Q: The target is glutaredoxin: MSQVVVYSSDWCPYCMRAKALLEKKGVAFEEIKVDGKPQVRAEMAQKAGRTSVPQIWIGAKHIGGCDDLFALERAGKLDALLLV

The starting nanobody, numbered sequentially along its chain, is: QVQLVESGGGLVQPGGSLRLSCVASGFTLSPDDYYVDGWFRQAPGKEREGLSRIYSDPGGSTSYSDSVKGRFTISRDNAKNTVYLQMNSLKPEDTAVYYCARIPLLGIDLDDGVYWGQGTQVTVSS

Modelled complex:
Amino acid sequence: MSQVVVYSSDWCPYCMRAKALLEKKGVAFEEIKVDGKPQVRAEMAQKAGRTSVPQIWIGAKHIGGCDDLFALERAGKLDALLLV
Amino acid sequence: QVQLVESGGGLVQPGGSLRLSCVASGFTLSPDDYYVDGWFRQAPGKEREGLSRIYSDPGGSTSYSDSVKGRFTISRDNAKNTVYLQMNSLKPEDTAVYYCARIPLLGIDLDDGVYWGQGTQVTVSS
């Protein structure tokens, strides 16, 4: 089972959406909150190449943000990634 | 066509109260839909900040930002498709444009993303 990591902020609507999808899948994930933590946000930006939240990893694979996660779900590809 | 329309803003003195309303229309909701209705605000020169939210489940879980906890109360009237923000003990720093949002989590058309109202101005001034 791949480890899932989500960088998020509390009042970000797309963060709420991304987490809801992962929770529906029954997936445990580590949430790294960026609120009030500029070094954590900078670390995310360096790893992701993007400054926006959410940013999601499944194992070593950078998925991207909320739209990227939902695109995988619409394509029927998310379940296979979560099981590896 | 879906929309959210805020009302109830205006000018109020410090220590006063206002009740904002957000009427949702045009949504085709099913029992499996899961969403959040929330209130946000944006003051000049500042980023939009979240204030309060209420989940669509029957329990209606709510949460508040620290800046408004104890002063603001979110509530919902499903029969009127309306979400309210009761704002008490208002301060000049509450001056902002207030927006409601509907944030689909599951089951609602995911391609549309987050729905925002047009905003209503709240000004707290002597």

How does it sit?

A: Mostly through CDR3, whose Ile103, Leu105 and Leu106 lie along the target's helical stretch from Pro13 to Lys24. Later loop residues reach target Tyr14, Phe70 and Arg74, while binder Arg53 and Ser65 meet the target loop bearing Trp11. These structures, and every verdict on whether binding rises, falls or holds, are computed rather than measured.

Q: What does glutamate in place of Leu105 do?

A: The leucine rests against target Met16, Arg17 and Ala20. This substitution is predicted to impair binding. Glutamate keeps only Ala20, probably because a carboxylate is a poor cover for a largely nonpolar patch.

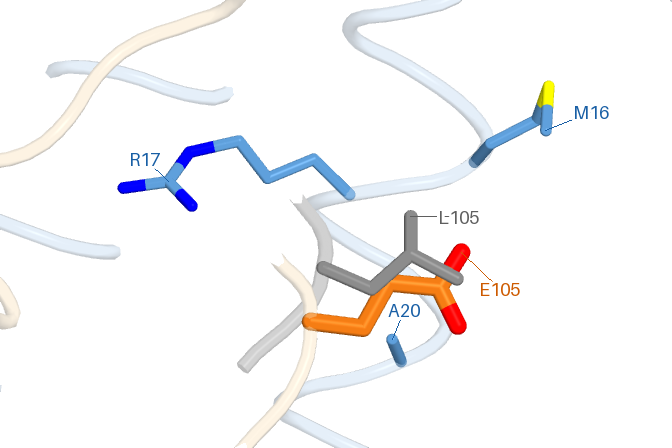
Glutamate (orange) in place of binder Leu105 (gray), with target Met16, Arg17 and Ala20 in blue. Throughout, dashed lines are the polar contacts of just the one model drawn; only those that persist from model to model count as bonds in the text.

Q: And glutamate in place of Asp111?

A: This CDR3 aspartate forms a salt bridge with target Arg74. Predicted binding is about unchanged, so the start remains the current lead. The bridge disappears, as do binder Leu110's contacts with target Arg17 and Phe70, suggesting that these contribute little here.

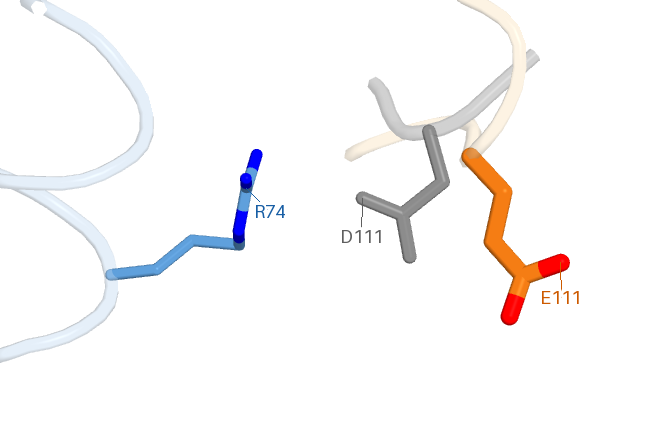
Glutamate in place of Asp111, with target Arg74.

Q: What about aspartate in place of Leu105?

A: It removes the leucine covering target Met16, Arg17 and Ala20, and the candidate underperforms severely in silico. No reliable pose emerges, so contacts cannot be assigned. A short, charged side chain plausibly cannot pay for shedding its water there.

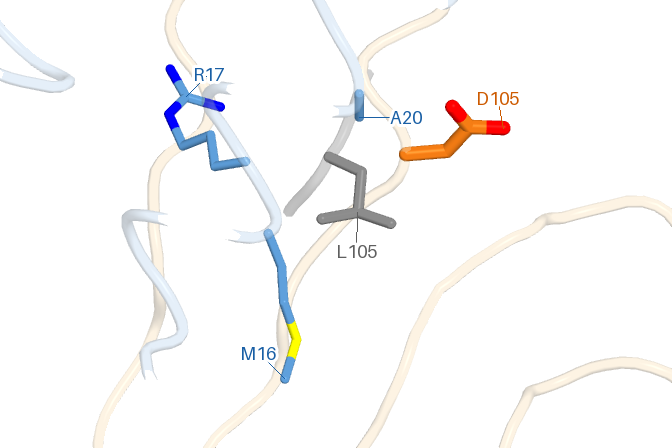
Aspartate in place of Leu105, with target Met16, Arg17 and Ala20.

Q: How does glutamine in place of Arg53 fare?

A: This CDR2 arginine hydrogen-bonds to the target's Asp10 backbone and lies against its Trp11 and Met16. The modelled interface deteriorates. Glutamine retains only Trp11, although binder Val36 picks up Met16. It probably lacks the reach for the backbone bond.

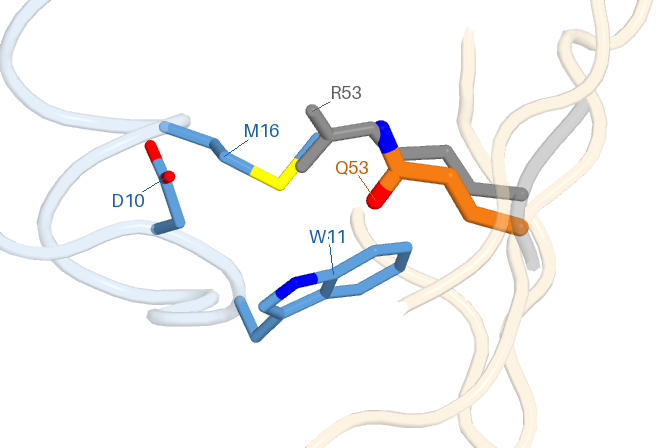
Glutamine in place of Arg53, with target Asp10, Trp11 and Met16.

Q: And leucine in place of Gly107?

A: The CDR3 glycine has no lasting target contact. This candidate outperforms the start in silico and becomes the current lead. Leu107's backbone bonds to target Arg17, while binder Leu110 releases target Arg17 and Phe70. Binder Ile108 now touches Phe70 and makes a backbone hydrogen bond to target Arg74, and binder Asp112 bonds to target Tyr14. Replacing flexible glycine likely favors a different loop shape.

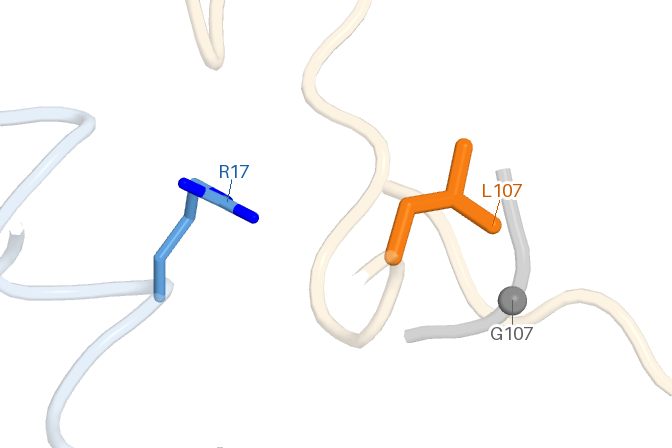
Leucine in place of Gly107, with target Arg17 and the old binder overlaid on the new pose.

Q: With Leu107 kept, what does methionine in place of Arg53 do?

A: Arginine engages target Asp10, Trp11 and Met16, and replacing it is predicted to impair binding. Methionine preserves the Trp11 and Met16 packing but cannot donate the hydrogen bond to Asp10, a likely cause. Binder Ile103 also loses target Met16.

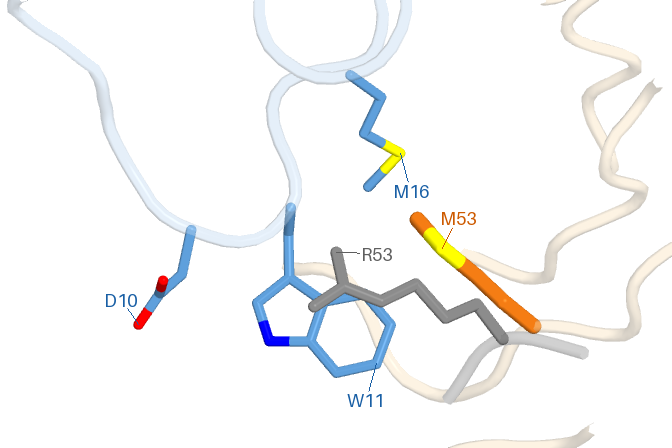
Methionine in place of Arg53, with target Asp10, Trp11 and Met16.

Q: What about isoleucine in place of Leu106?

A: The leucine contacts target Ala20 and Lys24. In silico, the candidate underperforms the current lead. Isoleucine keeps only Lys24, and binder Leu107 and Ile108 lose their holds, despite new packing by binder Phe40 and Leu110. Branching nearer the backbone may disturb the loop's fit.

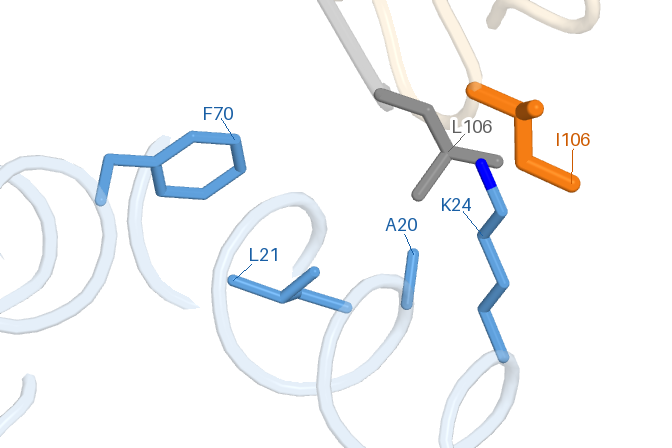
Isoleucine in place of Leu106, with target Ala20, Leu21, Lys24 and Phe70.

Q: And serine in place of Arg53?

A: Arginine spans target Asp10, Trp11 and Met16. With serine, the modelled interface deteriorates. It only grazes Trp11, and binder Ile103 comes off Met16. Serine seems too short to fill the space.

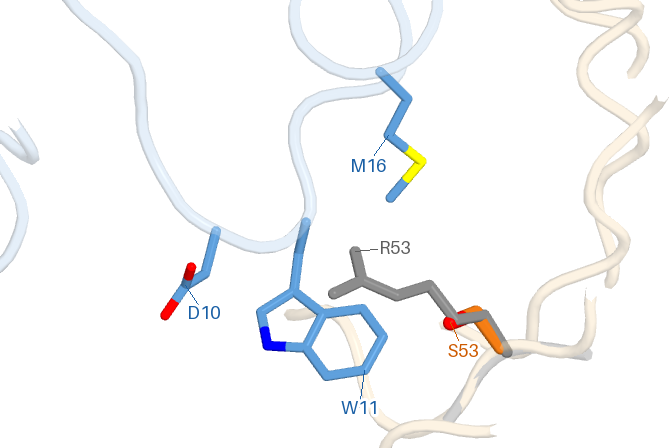
Serine in place of Arg53, with target Asp10, Trp11 and Met16.

Q: What happens in CDR1 with tyrosine in place of Leu29?

A: Leu29 makes no persistent contact with the target. The candidate ties with the current lead in silico and is not kept. Binder Leu106 gains target Leu21, but the tyrosine also stays clear of the interface, which probably explains the tie.

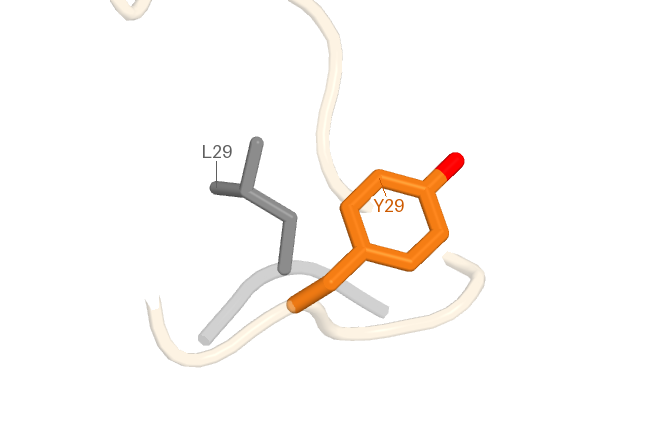
Tyrosine in place of Leu29, with no target residue near enough to draw.

Q: And serine in place of Asp112?

A: This CDR3 aspartate hydrogen-bonds to target Tyr14. The substitution is predicted to impair binding. Serine bonds through its backbone to target Arg17 instead, while binder Leu107 loses Arg17 and binder Ile108 loses its Phe70 packing and Arg74 bond on the target. The aspartate may help hold the loop's arrangement.

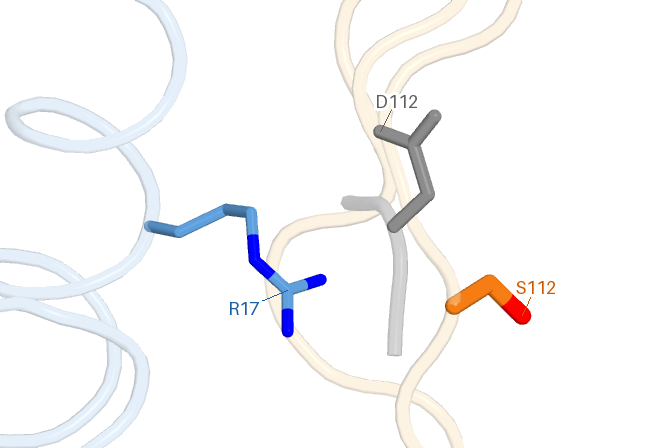
Serine in place of Asp112, with target Arg17 and the old binder overlaid on the new pose.

Q: How does aspartate in place of Ile108 fare?

A: Ile108, in CDR3, leans on target Phe70 and Arg74, with a backbone bond to the latter. This candidate underperforms in silico. Aspartate finds no stable partner, and the bonds from binder Leu107 and Asp112 to target Arg17 and Tyr14 go. Binder Leu110 takes over Phe70 and Asp112 shifts to Arg17. Nonpolar packing apparently serves better here than a charge opposite to Arg74's.

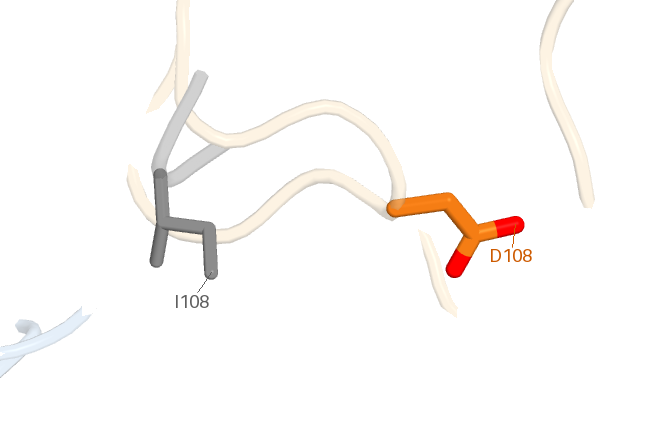
Aspartate in place of Ile108, with the old binder overlaid on the new pose and no target residue near enough to draw.

Q: What about arginine in place of Leu105?

A: Leucine sits on target Met16, Arg17 and Ala20. The modelled interface deteriorates sharply. Arginine merely brushes Ala20, binder Pro104 loses its bond to Arg17, and binder Leu106 cedes Ala20 to its neighbor Leu107. Lost packing and repulsion from target Arg17 may both contribute.

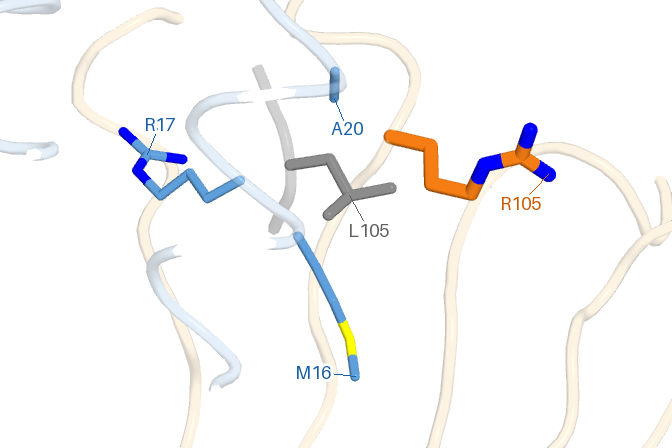
Arginine in place of Leu105, with target Met16, Arg17 and Ala20.

Q: And alanine in place of Asp112?

A: That removes the side chain bonded to target Tyr14, and is predicted to impair binding. Like serine, alanine makes a backbone bond to target Arg17, while binder Leu107 and Ile108 lose their holds and Leu110 moves onto target Phe70 and Arg74. This again suggests that aspartate supports the loop's shape.

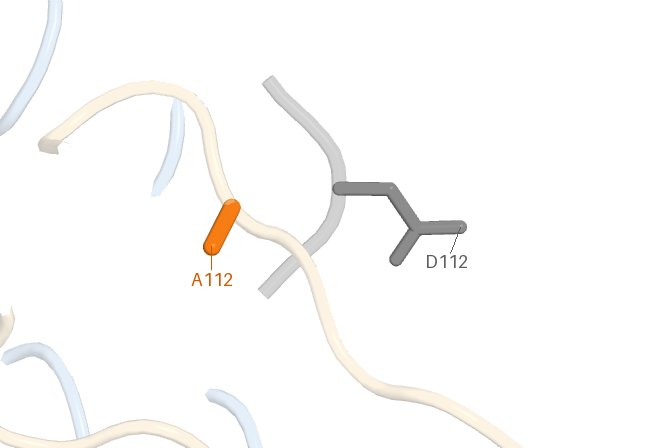
Alanine in place of Asp112, with the old binder overlaid on the new pose and no target residue near enough to draw.

Q: What does glutamine in place of Leu105 do?

A: It replaces the leucine lying across target Met16, Arg17 and Ala20. The candidate underperforms by a wide margin in silico. Glutamine holds only Ala20, and binder Asp112 loses its bond to target Tyr14. Since glutamine is neutral, the shared problem at this position is probably lost hydrophobic packing more than charge.

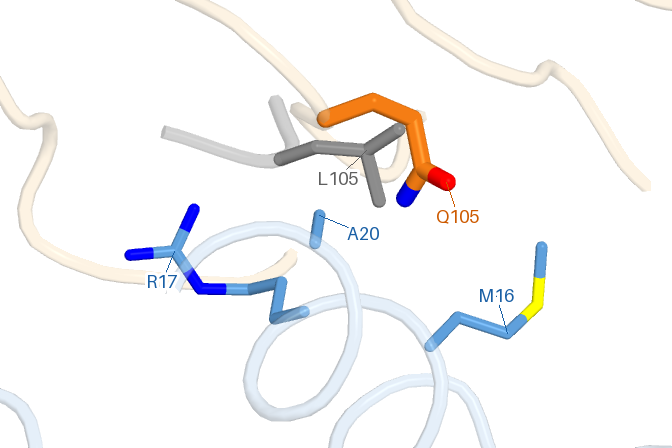
Glutamine in place of Leu105, with target Met16, Arg17 and Ala20.

Q: And tyrosine in place of Leu107?

A: Leu107 bonds to target Arg17 through its backbone. Predicted binding holds about level, and leucine stays. Tyrosine keeps that bond, which needs no particular side-chain group. Binder Leu106 gains target Leu21 while binder Asp112 loses its bond to target Tyr14, possibly an even trade.

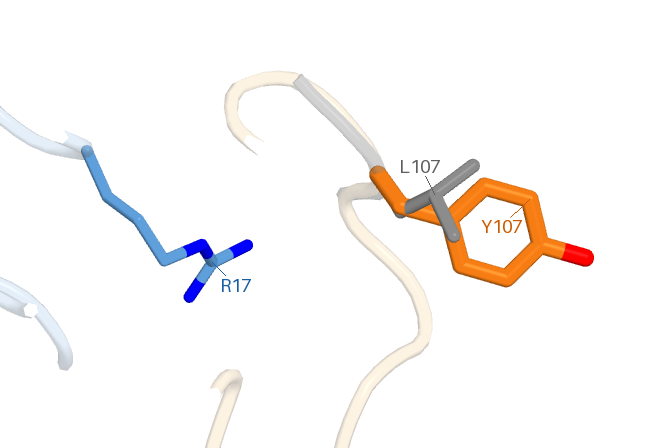
Tyrosine in place of Leu107, with target Arg17.

Q: What about methionine in place of Pro104?

A: This CDR3 proline has a backbone hydrogen bond to target Arg17. The substitution is predicted to improve binding, making this candidate the current lead. Methionine keeps the bond, and the gains lie elsewhere: binder Leu106 reaches target Leu21, while binder Asp109 and Leu110 engage target Arg74 by a backbone bond and packing, respectively. Removing proline's ring may let the loop settle closer.

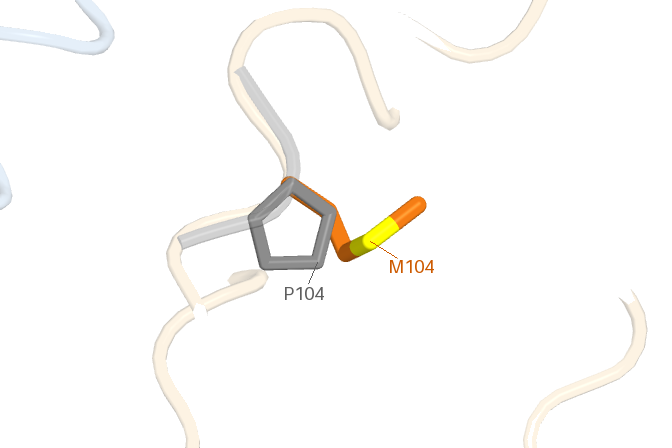
Methionine in place of Pro104, with no target residue near enough to draw.

Q: With Met104 kept, how does tyrosine in place of Arg53 fare?

A: Arginine still bonds to target Asp10 and touches Trp11 and Met16. The modelled interface deteriorates. The ring preserves the packing, but the Asp10 bond goes and binder Ile103 loses target Met16. Bulk alone appears insufficient.

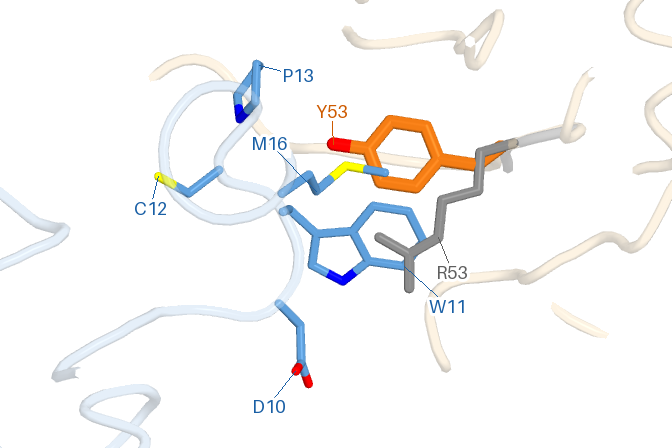
Tyrosine in place of Arg53, with target Asp10, Trp11, Cys12, Pro13 and Met16.

Q: And tyrosine in place of Leu107 in this background?

A: The leucine's contact remains its backbone bond to target Arg17. The candidate roughly matches the current lead in silico, so leucine is retained. Tyrosine makes the same bond, suggesting that either side chain supports the loop.

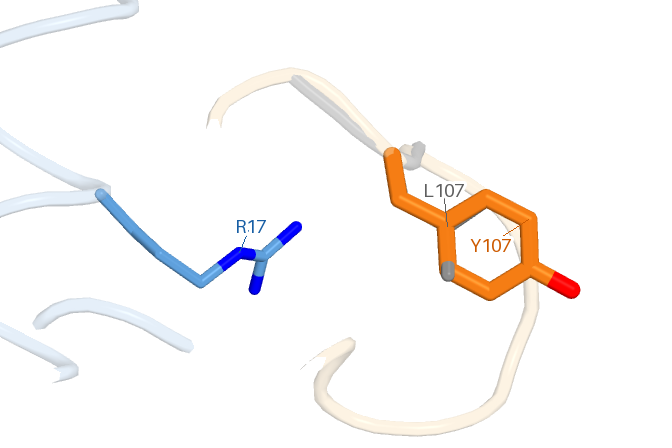
Tyrosine in place of Leu107 in the Met104 binder, with target Arg17.

Q: Which design ranks best overall?

A: The one with leucine in place of Gly107 and methionine in place of Pro104. It far outperforms the start in silico, with a confidently modelled interface. Its sequence is: QVQLVESGGGLVQPGGSLRLSCVASGFTLSPDDYYVDGWFRQAPGKEREGLSRIYSDPGGSTSYSDSVKGRFTISRDNAKNTVYLQMNSLKPEDTAVYYCARIMLLLIDLDDGVYWGQGTQVTVSS

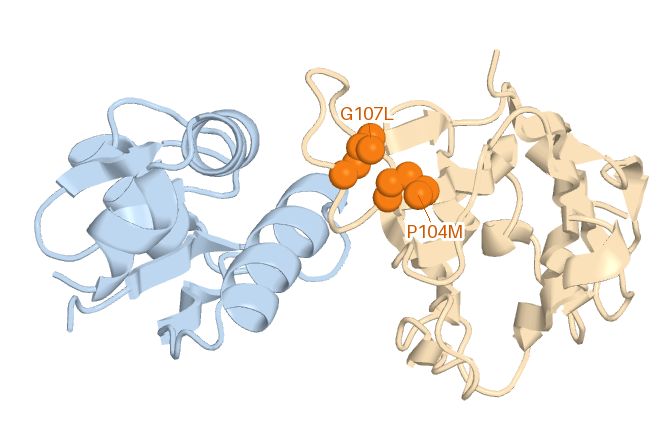
The final complex, with the target pale blue, the binder pale orange, and binder Met104 and Leu107 side chains as orange spheres.

Q: What does this target want from a binder?

A: The predictions favor a hydrophobic CDR3 stretch, Ile103, Leu105 and Leu106, along the target helix from Pro13 to Lys24, with backbone bonds from binder positions 104 and 107 to target Arg17. Methionine is preferred to proline at 104, and leucine to glycine at 107, where tyrosine serves about equally. Around that core, they favor binder Ile108 on target Phe70, binder Asp112 by target Tyr14, and binder Arg53, which both packs and reaches the target's Asp10 backbone.

Above all, they argue against polar or charged residues at binder position 105. They also disfavor isoleucine at 106, aspartate at 108, small neutral residues at 112, and replacements at 53 that give up the hydrogen bond.